A tyrosine sits in a loop just before the last helix of a barstar family protein from Providencia stuartii, offering a binder both an aromatic face and a hydroxyl group. Around it lie isoleucines, aspartates and lysines. A nanobody was varied against this site, each variant being compared with the baseline, the best design up to that point. All structures and effects were computed, and none was measured in the laboratory.

Target sequence: MISKKKIVIDCTHISDIPSLYCLLGEAFFGWKGYIGSNLDALDDSLINIKSNGKKITFLNSNILIKNIDTTKNIKKYSESYISILTDIFSKHGFCVELH

Starting nanobody, numbered sequentially rather than by an antibody scheme: QVQLVESGGGLVQPGGSLRLSCAASGSSFSFIEMGWYRQAPGEQRESVASMTYTGKTDYADSVKGRFTISRDNAKNTVALQMNSLKPEDTAVYYCHAVLIDNTKVLQYWGQGTQVTVSS

Structure prediction before any mutation:
Amino acid sequence: MISKKKIVIDCTHISDIPSLYCLLGEAFFGWKGYIGSNLDALDDSLINIKSNGKKITFLNSNILIKNIDTTKNIKKYSESYISILTDIFSKHGFCVELH
Amino acid sequence: QVQLVESGGGLVQPGGSLRLSCAASGSSFSFIEMGWYRQAPGEQRESVASMTYTGKTDYADSVKGRFTISRDNAKNTVALQMNSLKPEDTAVYYCHAVLIDNTKVLQYWGQGTQVTVSS
Repeated sequence: MISKKKIVIDCTHISDIPSLYCLLGEAFFGWKGYIGSNLDALDDSLINIKSNGKKITFLNSNILIKNIDTTKNIKKYSESYISILTDIFSKHGFCVELH
Repeated sequence: QVQLVESGGGLVQPGGSLRLSCAASGSSFSFIEMGWYRQAPGEQRESVASMTYTGKTDYADSVKGRFTISRDNAKNTVALQMNSLKPEDTAVYYCHAVLIDNTKVLQYWGQGTQVTVSS
């Protein structure tokens, strides 16, 4: 059960998609928390979470765009991935900020 | 699992227009890129047009100015408006979608729809 009014994700330590979901899981559920491992699983997990207008702030979000695996195998998908991610949170009633 | 269903193919005279549509099932927000490929008899399948989730497009040089790709992210649909059709556009057109699952890039293909441009 999430009790926080604000959720803050510091993106400086995100180097790939798995690390992104590790940070999200911890932010929502604490130590060893799990909120999914892909966009569809995240979407499903949020169905059962009451947003209550909570703010999600991604600090150093340029790091997220730069470091999500956008290289030879994924090309220029990082911006689209982040856009899908934020749209999922917004769909579930969260207020998303990228800083 | 993901299924892609194309529609809108057919026979048209040179100079005519067709609109291809593709609907995807599975997830409403997962596809990071959707697009269209085509394959003429005896040729390799080639990219025609693509659009990322954020709307960035890429077109084959042979179709620029004549074809327009669009997508509806909420419905997981992609469309290709094909104007000023030429006999060399005759091919089977395949819907294509890209999904990111962790670090894996997953690709999905439709069964294809025939487009024939003939007088």

In the starting model, the nanobody's Ile32, Glu33, Val98 and Ile100 gathered around that tyrosine, target Tyr77. Its Phe29 and Tyr53 lay against the following helix, Lys56 paired with target Glu79, and the CDR3 tip reached target Pro18, Ser37 and Asn38.

## Variant 1: F29S, I32V, D101R

F29S, I32V and D101R together ranked far lower than the starting design. Phe29 had covered target Ile88 and Lys91, Ile32 had nestled among Tyr77, Ser80, Tyr81 and Ile84, and Asp101 had hydrogen-bonded to Asn38. No reliable binding mode emerged, so the loss could not be assigned to one substitution.

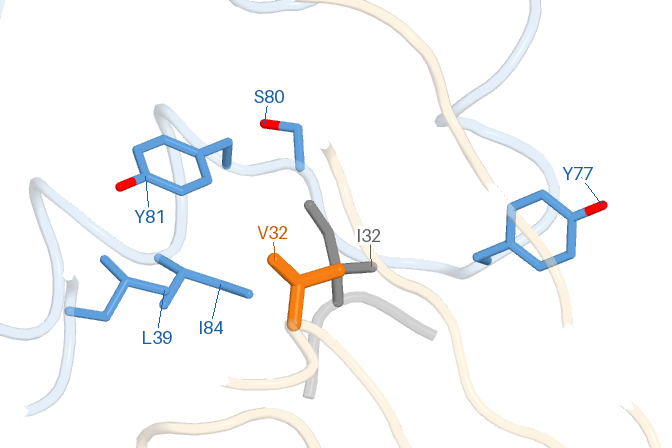
I32V near target Tyr77, Tyr81 and Ile84, with the old side chain gray, the new one orange and target residues blue. Dashes in these pictures mark polar contacts in a single prediction; the text counts only contacts that most of the models share.

## Variant 2: F29M, I100G, N102L

Predicted binding was much weaker with F29M, I100G and N102L, and the nanobody could not be placed with confidence. Glycine removed the side chain that had rested on target Tyr77 and Tyr81, a plausible cost, although the contacts of Phe29 with Ile88 and Asn102 with Ser37 were also at stake.

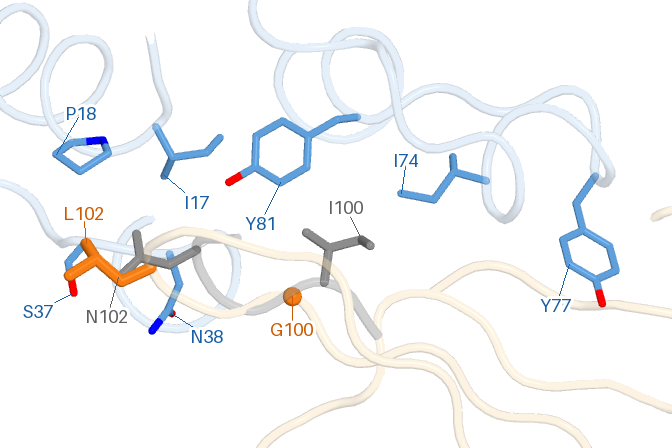
N102L and I100G with target Pro18, Ser37, Tyr77 and Tyr81.

## Variant 3: F29G, S30T, I100V

The combination of F29G, S30T and I100V was predicted to be deleterious. The nanobody shifted, and Gly29 kept no steady contact. Where Ser30 had grazed target Ile84, Thr30 met Leu39 and hydrogen-bonded to Asp40, while Val100 kept Tyr81 but exchanged Tyr77 for Ile17. The new contacts apparently did not repay the lost packing.

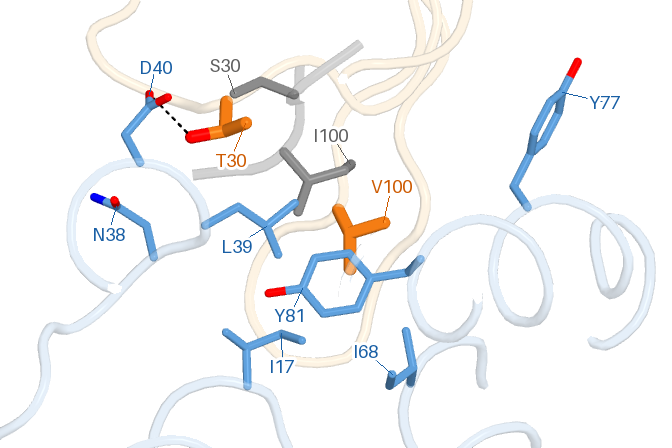
I100V and S30T with target Ile17, Leu39, Asp40, Tyr77 and Tyr81.

## Variant 4: T54R, I100P, N102A

A variant carrying T54R, I100P and N102A ranked far lower, with no dependable orientation. Thr54 had hydrogen-bonded to target Ser80, where arginine may have been too bulky. Proline could have distorted CDR3 beside target Tyr77 and Tyr81, and alanine shortened the side chain touching Ser37.

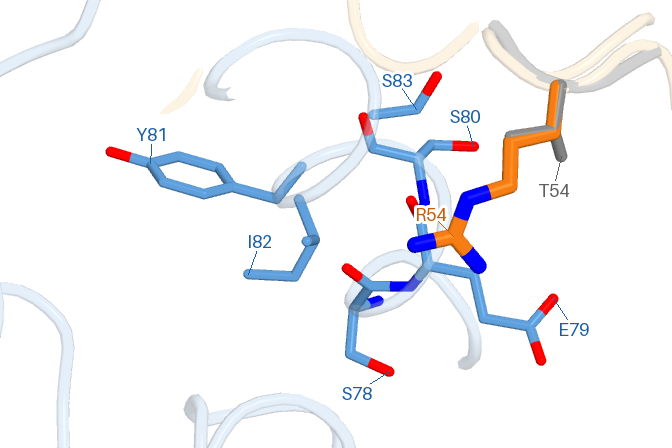
T54R near target Glu79, Ser80 and Ser83, with the variant laid onto the earlier pose.

## Variant 5: S30E, E33M, T52E

With S30E, E33M and T52E, predicted binding was weaker. In an altered pose, Met33 still touched target Tyr77 but lacked the hydrogen bond of Glu33. Both new glutamates found hydrogen bonds, yet Glu30 lay close to target Asp40 and Glu52 close to Asp87. Repulsion between like charges probably contributed.

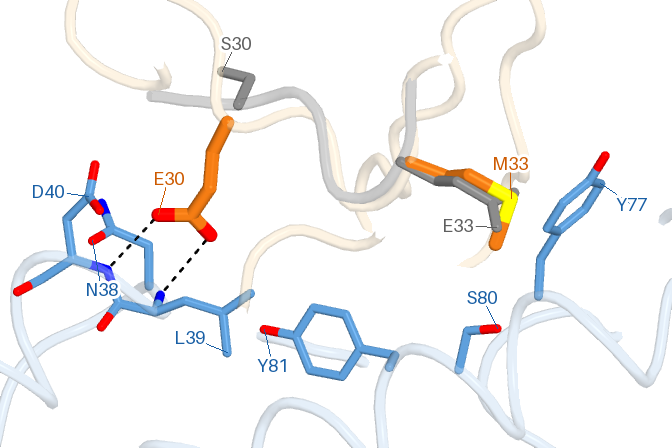
S30E and E33M with target Leu39, Asp40 and Tyr77, the old binder laid onto the new pose.

## Variant 6: S28N, F31T, Y53W

S28N, F31T and Y53W were predicted to be strongly deleterious, leaving the binding mode unresolved. Ser28 and Phe31 had made little contact, whereas Tyr53 had spanned target Ser80, Ser83 and Ile84 and hydrogen-bonded to Asp87. The larger tryptophan may have fitted poorly, though Phe31 could also have supported its own loop.

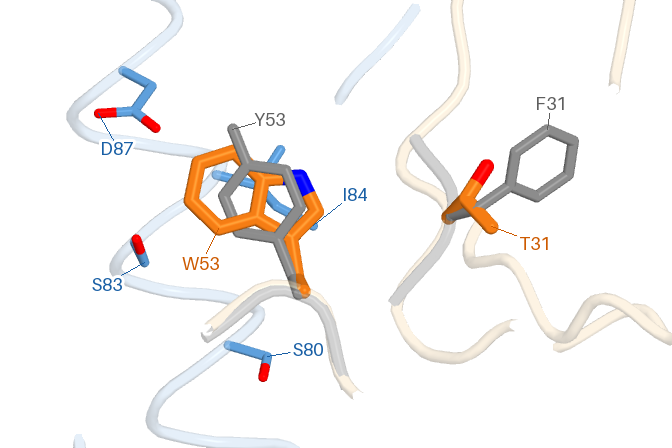
Y53W and F31T near target Ser80, Ser83, Ile84 and Asp87, with the variant laid onto the earlier pose.

## Variant 7: S30A, I32L, T103S

The set S30A, I32L and T103S was predicted to be about neutral. Ala30 settled against target Ile84 as Leu32 let go of it, and Ser103 only brushed Pro18, which threonine had packed against. Nanobody Ser28 gained a hydrogen bond to target Asp40, while Asp101 lost its bond to Asn38. Gains and losses seemed to cancel, and the starting design remained the baseline.

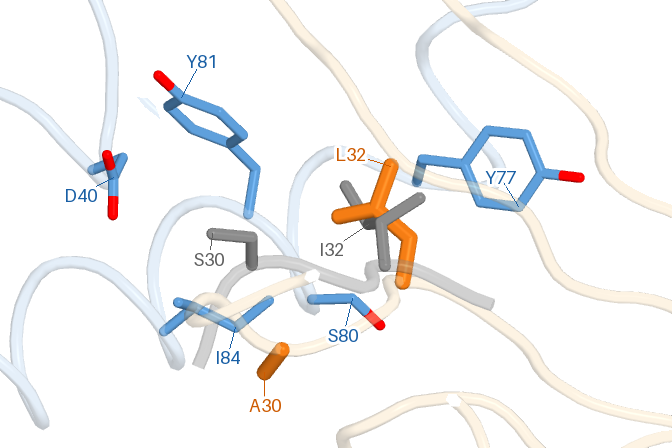
I32L and S30A with target Asp40, Tyr77, Tyr81 and Ile84.

## Variant 8: S30Y, I32L, D101R

S30Y, I32L and D101R ranked higher and became the new baseline. Tyr30 reached much farther than serine, packing against target Ile84 and Ile88 and hydrogen-bonding to Asp43 and Lys91. Such a greasy patch with a charged rim suits a ring tipped with a hydroxyl.

Arg101 traded the hydrogen bond to target Asn38 for a salt bridge with Asp40, and Leu32 added a backbone hydrogen bond to Ser80. Since I32L had appeared in a neutral variant, tyrosine and arginine were the likelier contributors, although neither was isolated.

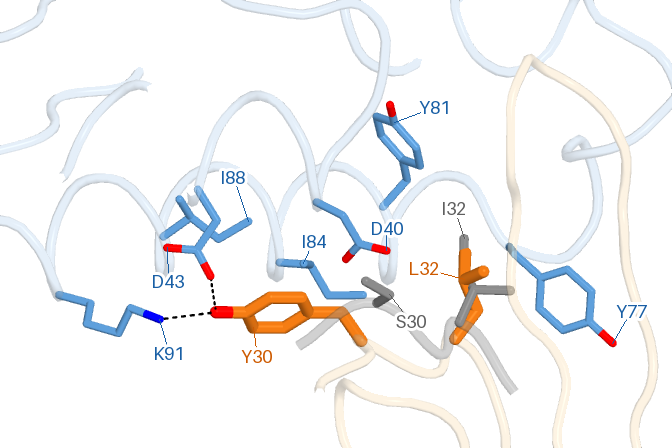
I32L and S30Y with target Asp43, Tyr77, Ile84, Ile88 and Lys91.

## Variant 9: L32H, Y53S, I100L

Predicted binding became much weaker after L32H, Y53S and I100L, and no credible complex was obtained. Histidine brought polarity to a position facing target Tyr77 and Tyr81, serine removed the ring lying along Ile84, and leucine reshaped the side chain against Ile74 and Tyr81. Any of these might have loosened the fit.

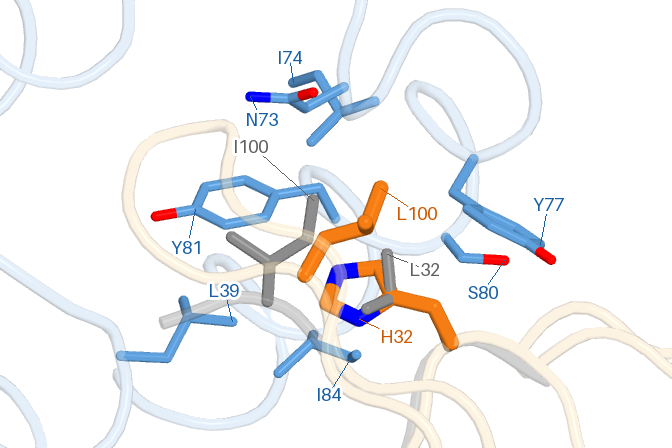
L32H and I100L near target Ile74, Tyr77 and Tyr81, with the variant laid onto the earlier pose.

## Variant 10: S28A, L32D, E33A

S28A, L32D and E33A ranked far below the baseline, without a trustworthy pose. Ser28 had been peripheral, but aspartate put a charge where Leu32 had met target Tyr77 and Tyr81. Alanine could neither form the salt bridge of Glu33 with target Lys76 nor hydrogen-bond to Tyr77. Both changes probably hurt.

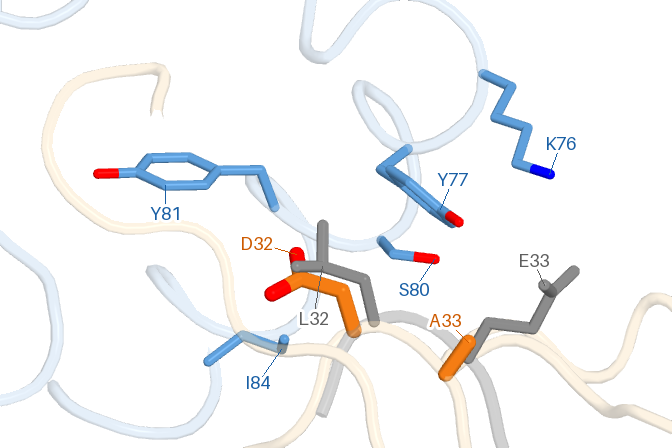
L32D and E33A with target Lys76, Tyr77 and Tyr81.

## Variant 11: Y53M, T54R, R101Q

The predicted effect of Y53M, T54R and R101Q was strongly deleterious, and the placement was uncertain. Methionine could not reproduce the hydrogen bond from Tyr53 to target Asp87, nor glutamine the salt bridge from Arg101 to Asp40. Arginine at 54 evidently did not compensate, despite the nearby target Glu79.

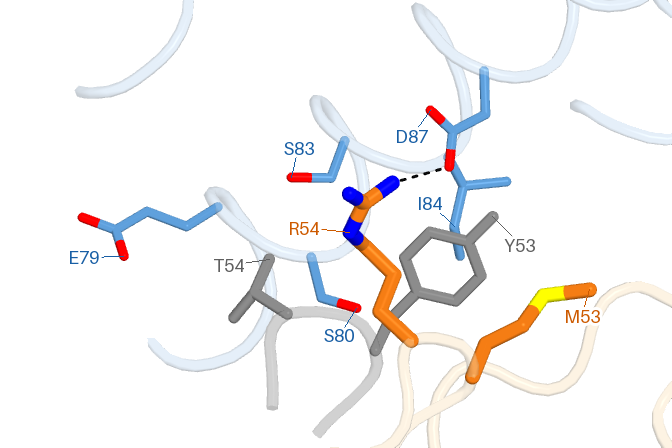
Y53M and T54R with target Glu79, Ser80, Ile84 and Asp87.

## Variant 12: F29S, L32V, K104D

F29S, L32V and K104D were predicted to be beneficial and were carried forward. The contacts explained little: position 29 still only skimmed target Asp40, position 104 had no steady partner, and Val32 kept Tyr77 and Ser80 but left Tyr81. Elsewhere, nanobody Ile100 regained target Tyr77 and Asn102 hydrogen-bonded to Ser37.

Ser29, Val32 and Arg101 had ranked far lower together in the first variant. The difference may be Tyr30, which now held the target Ile88 patch once covered by Phe29.

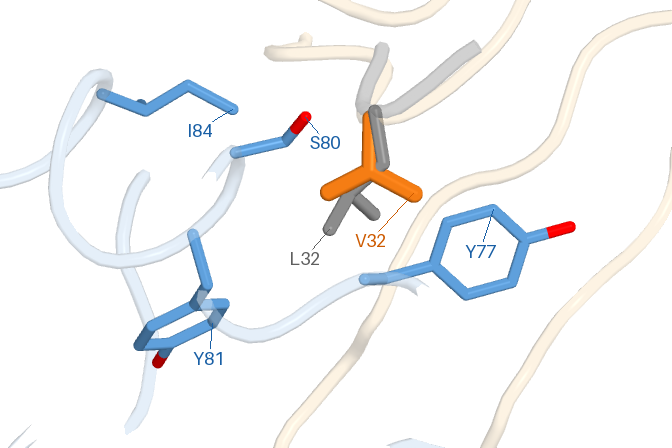
L32V with target Tyr77, Ser80, Tyr81 and Ile84.

## Variant 13: Y30E, Y53W, I100T

Introducing Y30E, Y53W and I100T made predicted binding much weaker, and no convincing arrangement was found. Both tyrosines on the target helix were gone, and glutamate would have brought a negative charge toward target Asp43. Threonine also offered less nonpolar surface to target Ile74, Tyr77 and Tyr81.

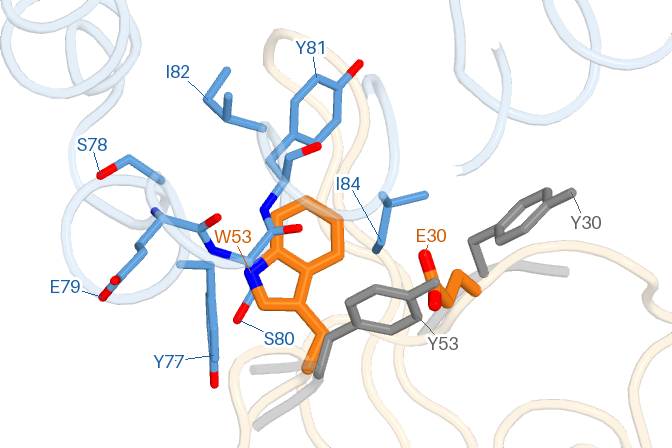
Y53W and Y30E near target Tyr77, Ser80 and Ile84, with the variant laid onto the earlier pose.

## Variant 14: Y53M, N102P

The pair Y53M and N102P ranked far lower, with no well-defined pose. A flexible methionine again replaced the ring that had lain across target Ser83, Ile84 and Asp87. Proline could not supply the hydrogen bonds of Asn102 to target Ser37 and Asn38, so either substitution may have been responsible.

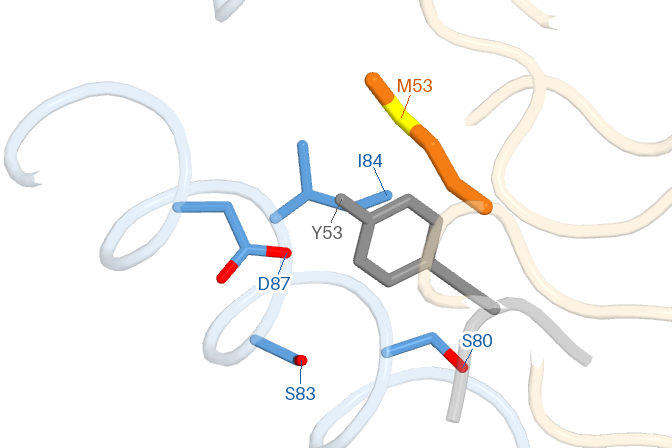
Y53M with target Ser80, Ser83, Ile84 and Asp87.

## Variant 15: Y53F, K56H

Y53F with K56H was predicted to be deleterious. Phe53 retained the packing of tyrosine and its backbone hydrogen bond to target Ser80, but had no hydroxyl for Asp87. His56, shorter than lysine and mostly uncharged, lost the salt bridge to target Glu79. The ring seemed enough to preserve the pose, with the missing polar contacts the likely cost.

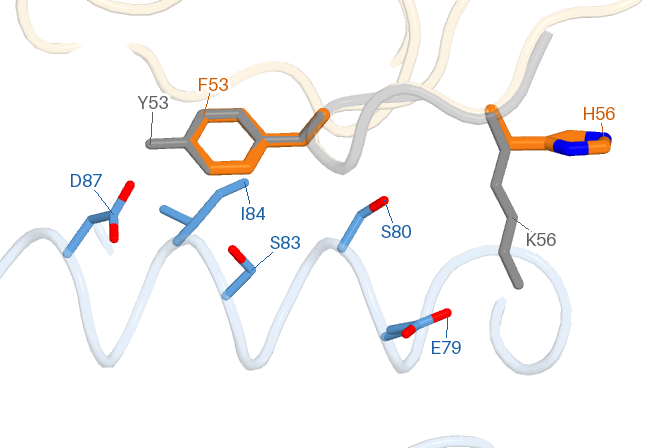
Y53F and K56H with target Glu79, Ser80, Ile84 and Asp87.

## Variant 16: T103N, V105A

Predicted binding was stronger with T103N and V105A, which both entered the baseline. Thr103 had packed against target Pro18 and Thr71. Asn103 kept Thr71 and hydrogen-bonded to Asp16 and the backbone of Ile17, as befits an amide that can both donate and accept.

Ala105 withdrew from close contact with target Asn73, and nanobody Asn102 moved from Ser37 and Asn38 to Pro18. The bonds of Asn103 were the most evident gain, though the smaller alanine may have helped the loop resettle.

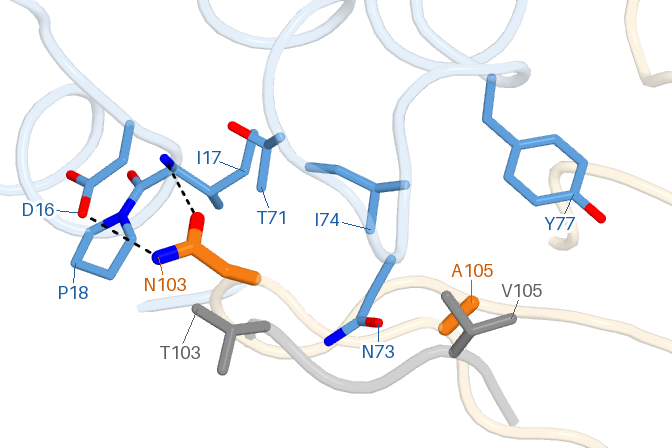
T103N and V105A with target Asp16, Ile17, Pro18, Thr71 and Asn73.

## Variant 17: Y30G, N102G, D104R

A variant with Y30G, N102G and D104R ranked lower. Gly30 gave up the hydrogen bonds to target Asp43 and Lys91 and nearly all the surrounding packing. Gly102 scarcely reached target Pro18, and Arg104 lost the hydrogen bond that Asp104 had by then formed with Asn73. Removing the tyrosine probably mattered most.

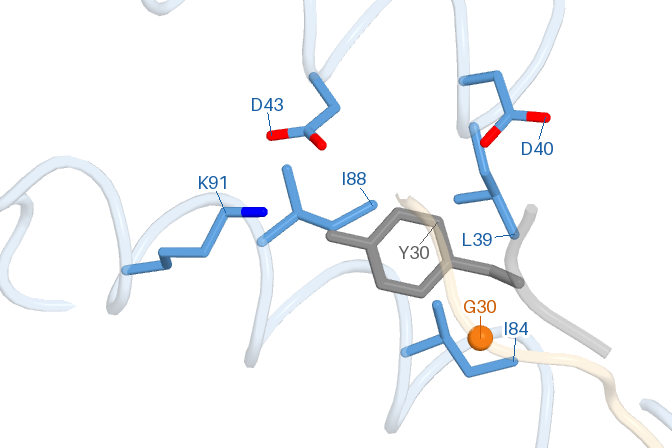
Y30G with target Leu39, Asp43, Ile84, Ile88 and Lys91.

## Variant 18: Y30P, Y53H, N102F

Together, Y30P, Y53H and N102F were predicted to be strongly deleterious. Pro30 retained only target Ile84. His53 hydrogen-bonded to target Ser83 and Asp87 but covered less of the helix than tyrosine. Phe102 left target Pro18, and neighbouring Asn103 lost Asp16. Hydrogen bonds alone apparently could not replace the broad tyrosine contacts.

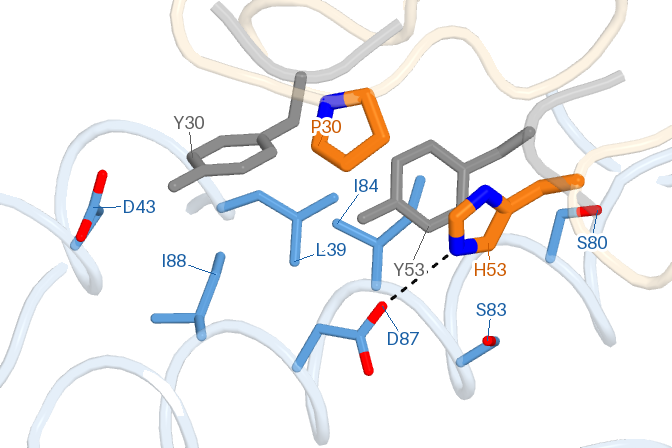
Y53H and Y30P with target Asp43, Ser83, Ile84, Asp87 and Ile88.

## The resulting design

Variant 16 was the best overall and ranked far higher than the start, with a confidently modelled interface. It carried F29S, S30Y, I32V, D101R, T103N, K104D and V105A.

Final sequence: QVQLVESGGGLVQPGGSLRLSCAASGSSSYFVEMGWYRQAPGEQRESVASMTYTGKTDYADSVKGRFTISRDNAKNTVALQMNSLKPEDTAVYYCHAVLIRNNDALQYWGQGTQVTVSS

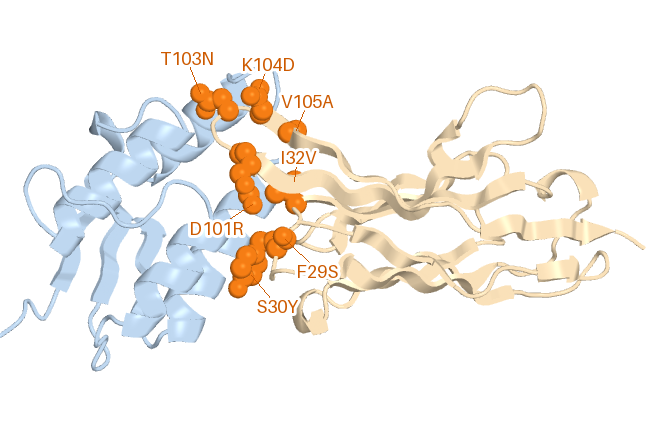
The final complex, with the target pale blue, the binder pale orange and side chains that differ from the start as orange spheres.

The predictions favored tyrosines at nanobody positions 30 and 53, each laying its ring on the helix bearing target Ile84 and its hydroxyl near charged partners: Asp43 and Lys91 for the first, Asp87 for the second. Around target Tyr77 and Tyr81 they favored branched aliphatic side chains, with valine, leucine or isoleucine at 32, valine at 98 and isoleucine at 100. At the rim they favored complementary charges, with nanobody Glu33 facing target Lys76, Lys56 facing Glu79 and Arg101 facing Asp40, along with an amide at 103 for Asp16 and the Ile17 backbone.

Because substitutions were made in groups, the individual preferences remain inferences. The predictions argued against acidic side chains beside the target's aspartates, polar ones at 32, arginine at 54, glycine or proline at the packing positions 30 and 100, and any of the tested replacements for Tyr53.